User: The site I'm looking at on this target is a helical surface with mixed chemistry. Small greasy residues (L74, A77, A78) sit close to charged ones (D17, K27, D31, K73) and to polar T21, T70 and N71. A binder has to cover the greasy part without leaving the charges unanswered. The target is an antibiotic biosynthesis monooxygenase from Rhodococcus, and the binder is a 63-residue minibinder.
Target sequence: MIYEHAHITIDTDKRTDFEETFAWAKKYLLDANGGKTVELVRSIDHSGHYLLRVGWDSVEDHTVVFASSTNGKLLAAAIGDFFTETPYVVHFEETVV
Starting binder sequence: DLVEEIFELLGLESVDLREFAAKMWELYQFLRGMGVSEAEADELVDRLFDYYYAYKEEKRRQQ

Modelled complex:
Amino acid sequence: MIYEHAHITIDTDKRTDFEETFAWAKKYLLDANGGKTVELVRSIDHSGHYLLRVGWDSVEDHTVVFASSTNGKLLAAAIGDFFTETPYVVHFEETVV
Amino acid sequence: DLVEEIFELLGLESVDLREFAAKMWELYQFLRGMGVSEAEADELVDRLFDYYYAYKEEKRRQQ
Repeated sequence: MIYEHAHITIDTDKRTDFEETFAWAKKYLLDANGGKTVELVRSIDHSGHYLLRVGWDSVEDHTVVFASSTNGKLLAAAIGDFFTETPYVVHFEETVV
Repeated sequence: DLVEEIFELLGLESVDLREFAAKMWELYQFLRGMGVSEAEADELVDRLFDYYYAYKEEKRRQQ
């Protein structure tokens, strides 16, 4: 299992709407092929910033399969308009220590 | 045209993007439950997204 980390920035006055929307839209990730876990956490340091953490079976399940899938389009349609800048996305392996 | 018929039948001309996505989710689940292949269901939803965006762009330009 690998982990997607997406650093999301939104306008602070949209926080409640974004969080409610994501609670509804997280099923698009959980139903995706290879999608296993979904967590959205607020930044303590910057009030309009979030980390989206998604567990995938492989990087390609995220970057190729999900990205070109119906579920990927649905997620982008649901939450994409909240972003004030392109999310910063990186991937990590499982815990090493 | 099948895409246009679905667009009208589901009332998609009046929904915002979030509601459109919710209706596409329901349609996708319905098609897969009926045995429509993943590839065919993906293609139909893709065409509906294209139609939706073109419709909204045209409506915006008329203002």

Advisor: Two binder helices face that surface. Helix 2 brings L17, R18, A21, W25 and Y28; helix 3 brings D42, V45, D46 and F49. Keep in mind that the structures, and every gain, loss or tie described here, are computed estimates, not measurements.

User: Start with helix 2. True or false: R18H would boost the binder's affinity for the target.

Advisor: False; predicted affinity goes down, so the starting design stays the best so far. Binder R18 hydrogen-bonds to the target's T21 and lies against it. With H18 the model finds no placement it can trust, so no new contacts can be read. Histidine is shorter and usually uncharged, which may make it a poor stand-in here.

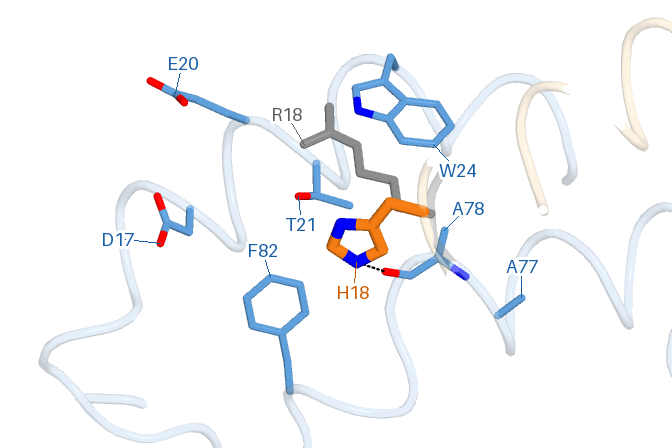
Close-up of R18H, with the old side chain in gray, the new one in orange and target residues D17, E20, T21, W24, A77, A78 and F82 in blue. Only one of the repeated predictions is pictured each time, with dashes for its possible hydrogen bonds; some don't hold up in repeat predictions, and the text doesn't count them.

User: What happens to binding of the target when the binder carries D42N, on helix 3?

Advisor: Binding probably deteriorates, and the mutation is not kept. Binder D42 hydrogen-bonds to the target's T70. Asparagine is almost the same size but has no charge, and the modelled complex loses its defined pose. Perhaps the acid's charge supports that hydrogen bond.

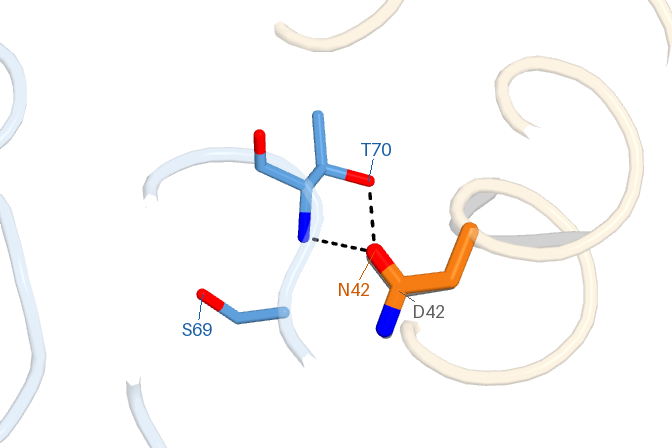
Close-up of D42N beside target residues S69 and T70.

User: Will the target be bound less tightly after F49Y?

Advisor: Yes, far less tightly, by prediction, so F49 stays. This helix 3 side chain covers the target's K73, L74 and A77. Tyrosine keeps the ring but adds a polar hydroxyl, which is probably unwelcome against L74 and A77. The pose becomes too uncertain to show where Y49 goes.

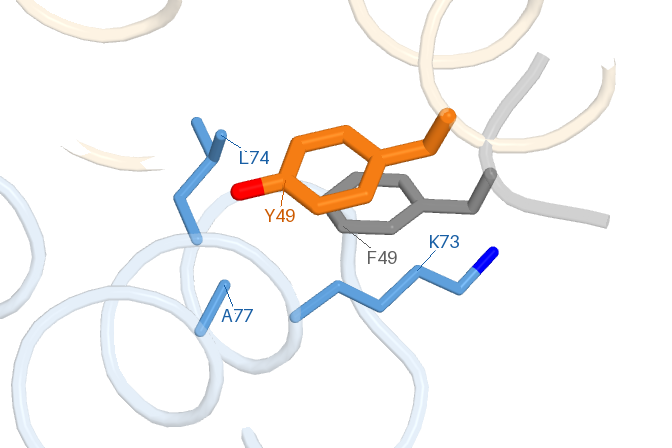
Close-up of F49Y with target residues K73, L74 and A77.

User: Would the D46Y variant bind the target better or worse than the best design so far?

Advisor: Much worse, according to the predictions, and the best design so far is unchanged. Binder D46, one helical turn before F49, forms a salt bridge with the target's K73 and packs along it. Tyrosine has no negative charge to offer that lysine, a likely reason why the model loses a reliable pose.

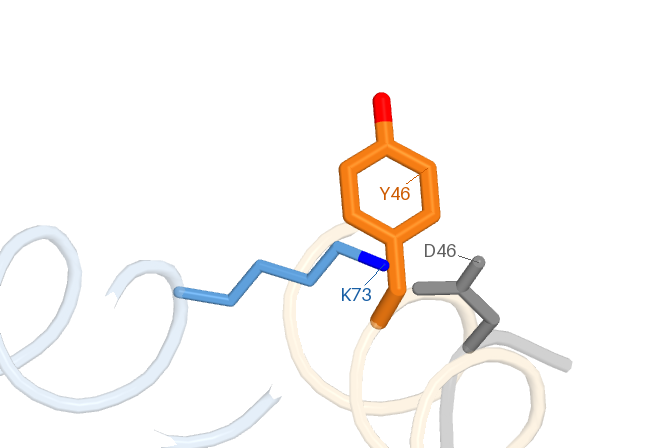
Close-up of D46Y with target residue K73.

User: True or false: E26D would boost the binder's affinity for the target.

Advisor: True; predicted affinity goes up, and E26D is carried forward. The reason is unclear. Residue 26 is on helix 2 but has no steady contact with the target, either as glutamate or as aspartate. The visible change is at binder R18, which now also packs on the target's A78 and F82. The contacts don't show how a side chain one methylene shorter brings that about.

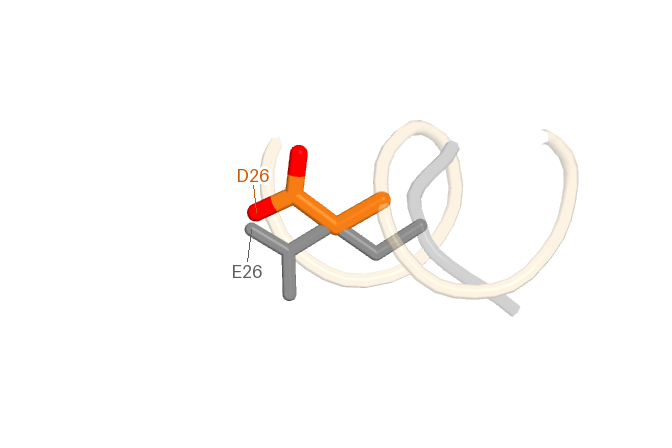
Close-up of E26D, where no target residue is close enough to be drawn.

User: What happens to binding of the target when D46Y is tried again, now alongside D26?

Advisor: Binding probably deteriorates, again by a wide margin, so D46 remains. It still holds its salt bridge with the target's K73 in this background, and Y46 again leaves no dependable pose. The same inference fits: the lysine loses its acidic partner.

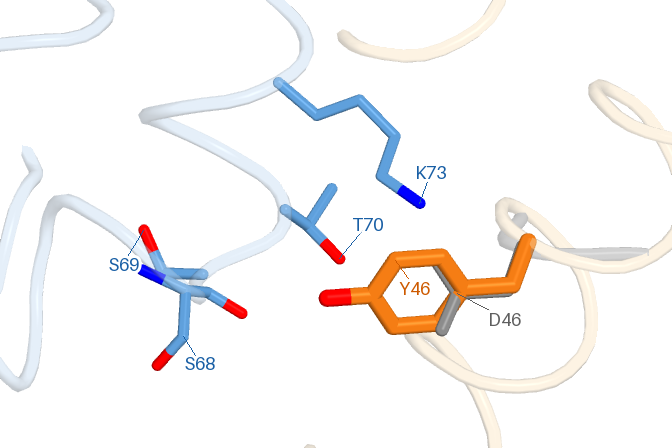
Close-up of D46Y, the variant laid onto the earlier design's pose, with target residues S68, S69, T70 and K73.

User: Will the target be bound less tightly after L17F?

Advisor: Yes, much less tightly, the model suggests, and L17 is retained. Leucine 17, early in helix 2, rests on the target's A77. Phenylalanine is just as greasy but bulkier, so size is the likelier problem. No trustworthy pose remains to confirm it.

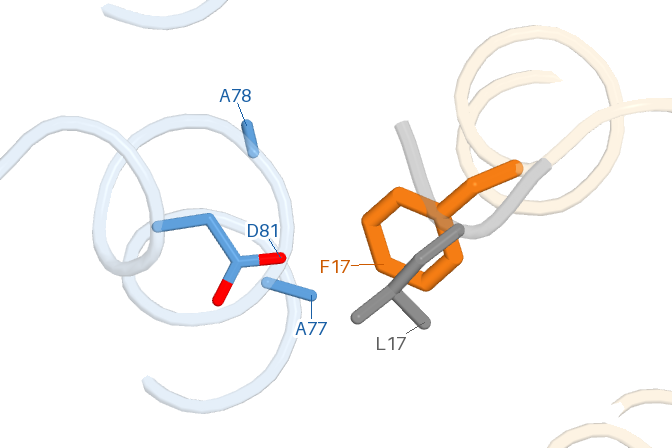
Close-up of L17F with target residues A77, A78 and D81.

User: Would the V45L variant bind the target better or worse than the best design so far?

Advisor: Worse, in the predictions, so V45 stays. Valine 45 on helix 3 packs against the target's T70, whereas leucine hardly reaches it. Binder Y28 lets go of T70 too. Binder A21 picks up A77 and A78, but that doesn't appear to compensate. The larger side chain may simply fit less well beside T70.

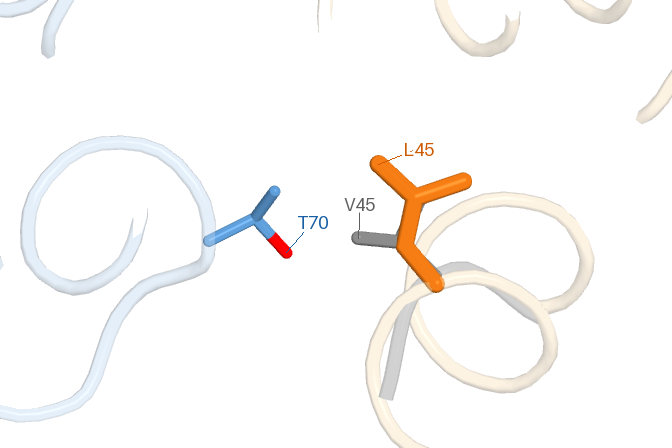
Close-up of V45L with target residue T70.

User: True or false: with D26 in place, D42N would boost the binder's affinity for the target.

Advisor: False; predicted affinity drops, this time by a lot, and D42 is kept. It is still hydrogen-bonded to the target's T70 in this design. As before, the neutral amide leaves the model without a firm pose, in keeping with a role for the acid's charge.

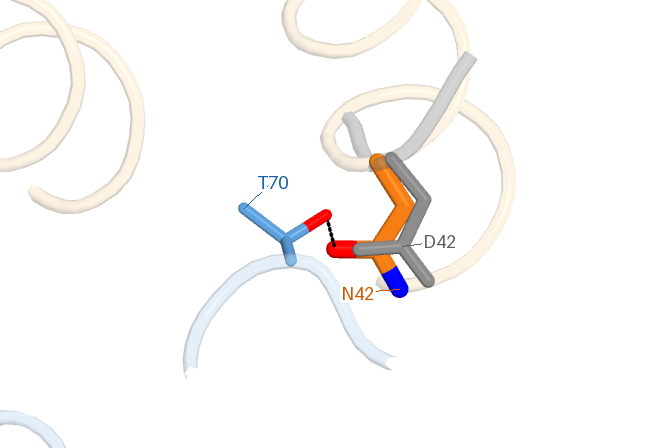
Close-up of D42N with target residue T70.

User: What happens to binding of the target when the binder carries F49A?

Advisor: Binding probably deteriorates badly, and the best design so far stands. F49 spans the target's K73, L74 and A77. Alanine is greasy but far too small to cover all three, and the pose is no longer defined. Together with F49Y, this suggests that the position needs both bulk and a nonpolar surface.

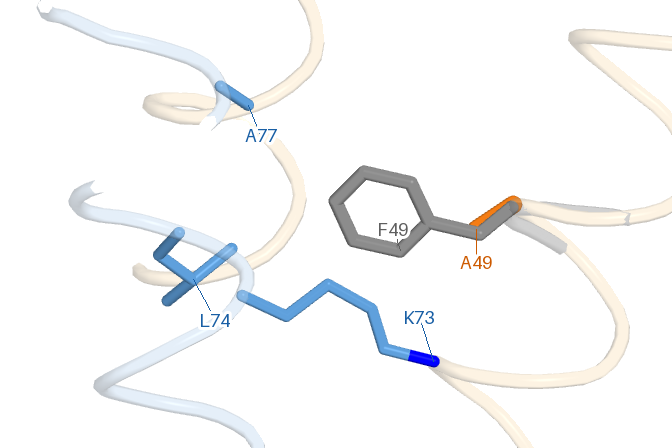
Close-up of F49A, the variant laid onto the earlier design's pose, with target residues K73, L74 and A77.

User: Will the target be bound less tightly after D42L?

Advisor: Yes, far less tightly, by prediction, so D42 survives again. Leucine cannot hydrogen-bond through its side chain, so the link to the target's T70 has no replacement. The model gives no reliable pose for L42.

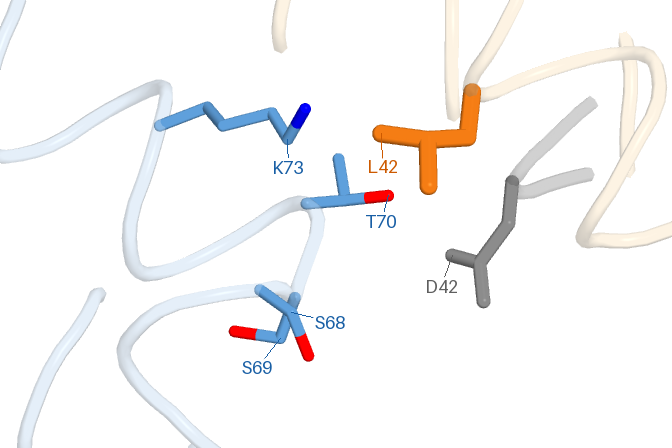
Close-up of D42L with target residues S68, S69, T70 and K73.

User: Would the Y28R variant bind the target better or worse than the best design so far?

Advisor: Better, according to the predictions, and Y28R joins E26D in the best design so far. At the end of the helix 2 contact face, binder Y28 only packs on the target's T70. R28 instead forms a salt bridge with the target's D31 and a hydrogen bond to N71, so a positive charge probably suits this spot. Nearby contacts shift as well: binder D42 now packs on T70 without hydrogen-bonding to it, and binder D46 takes up a hydrogen bond to T70. Binder A21 trades L74 for A77, and W25 loses L74.

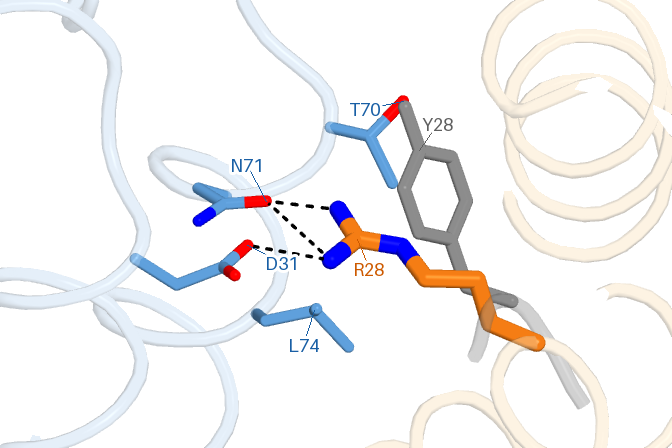
Close-up of Y28R with target residues D31, T70, N71 and L74.

User: True or false: L17E would boost the binder's affinity for the target.

Advisor: False; predicted affinity falls sharply, and L17 stays. It packs on the target's A77, a small nonpolar residue that offers a negative charge nothing in return. That probably explains the loss of a clear pose.

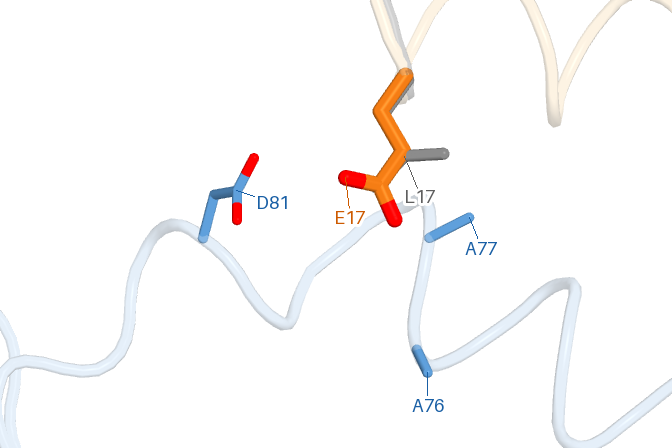
Close-up of L17E, the variant laid onto the earlier design's pose, with target residues A76, A77 and D81.

User: What happens to binding of the target when the binder carries A21H?

Advisor: Binding probably deteriorates severely, so A21 is kept. This small helix 2 residue sits against the target's A77. Histidine is much larger and more polar, and likely too big for such a close approach. No confident placement survives.

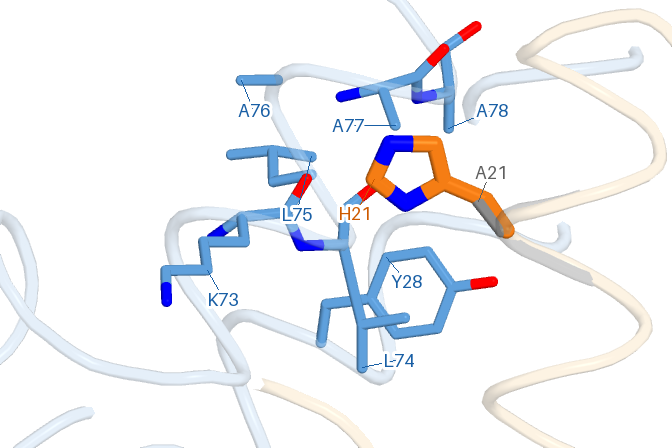
Close-up of A21H, the variant laid onto the earlier design's pose, with target residues Y28, K73, L74, L75, A76, A77 and A78.

User: Will the target be bound less tightly after R18H, now that R28 is present?

Advisor: Yes, far less tightly, the model predicts, and R18 remains. Here the contacts can be compared. R18 has a salt bridge with the target's D17, a hydrogen bond to T21 and packing on T21 and W24. H18 keeps only the packing on T21. A shorter, mostly neutral side chain is a plausible reason for losing the rest.

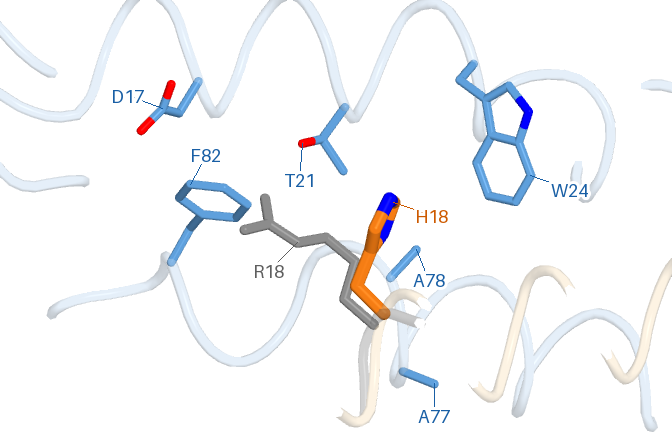
Close-up of R18H with target residues D17, T21, W24, A77, A78 and F82.

User: Would the D42N variant, in this same R28 background, bind the target better or worse than the best design so far?

Advisor: Much better, by prediction, and D42N is carried forward, although the same mutation loses in both earlier backgrounds. The difference may lie in what D42 is doing. Before Y28R it hydrogen-bonds to the target's T70; now it only packs there, so its charge may have less to contribute. N42 keeps that packing, and binder A21 regains L74. These contacts alone hardly account for so large a gain.

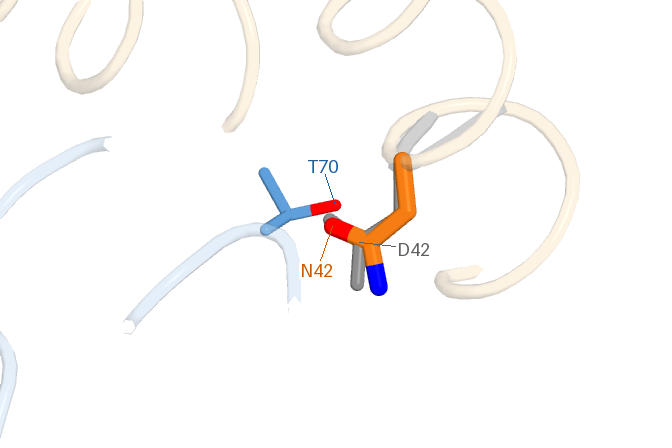
Close-up of D42N with target residue T70.

User: True or false: N42H would boost the binder's affinity for the target.

Advisor: False; predicted affinity goes down steeply, and N42 stays. Locally H42 looks richer: it packs on the target's S69 and T70 and hydrogen-bonds to T70, including its backbone. Elsewhere, binder W25 regains L74 and R32 forms a salt bridge with D31. But binder D46 loses its hydrogen bond to T70 and its packing on K73. The bulkier ring may disturb that neighbor, at a cost the new contacts don't repay.

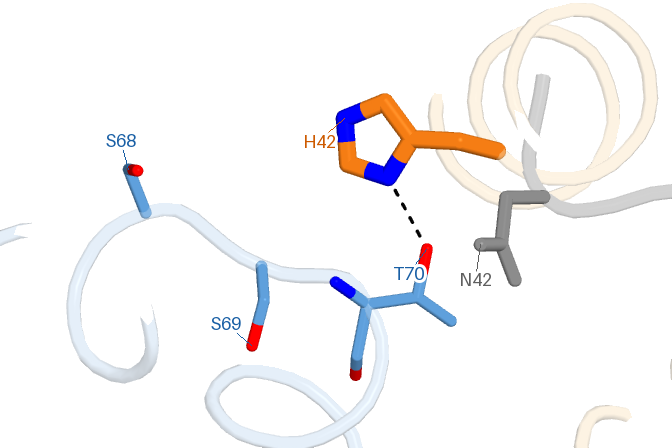
Close-up of N42H with target residues S68, S69 and T70.

User: Which design comes out on top overall?

Advisor: The one carrying E26D/Y28R/D42N, predicted to bind far better than the starting design.
Best design: DLVEEIFELLGLESVDLREFAAKMWDLRQFLRGMGVSEAEANELVDRLFDYYYAYKEEKRRQQ

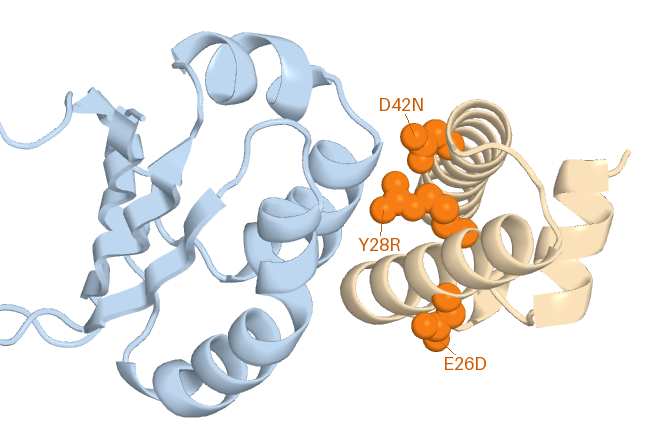
The whole final complex, with the target in pale blue, the binder in pale orange and the side chains that differ from the start as orange spheres.

User: So what does this target want from a binder?

Advisor: The predictions favor a greasy core with charges matched around it. Over the target's L74 and A77, keep F49 large and nonpolar, L17 greasy but no bulkier than leucine, and A21 small. Around them, put positive charge near the target's acids: R18 by D17 and R28 by D31. Give K73 an acid, as D46 does. Beside T70, V45 is favored over leucine. Position 42 depends on its surroundings: aspartate is preferred while it hydrogen-bonds to T70, asparagine once R28 is in place, and neither leucine nor histidine does well in the one background where each is tried. E26D helps for reasons the contacts leave open. What to avoid is polarity or a poor fit against the alanines, the loss of a charge that has a partner, and judging a mutation by its own new contacts while its neighbors lose theirs.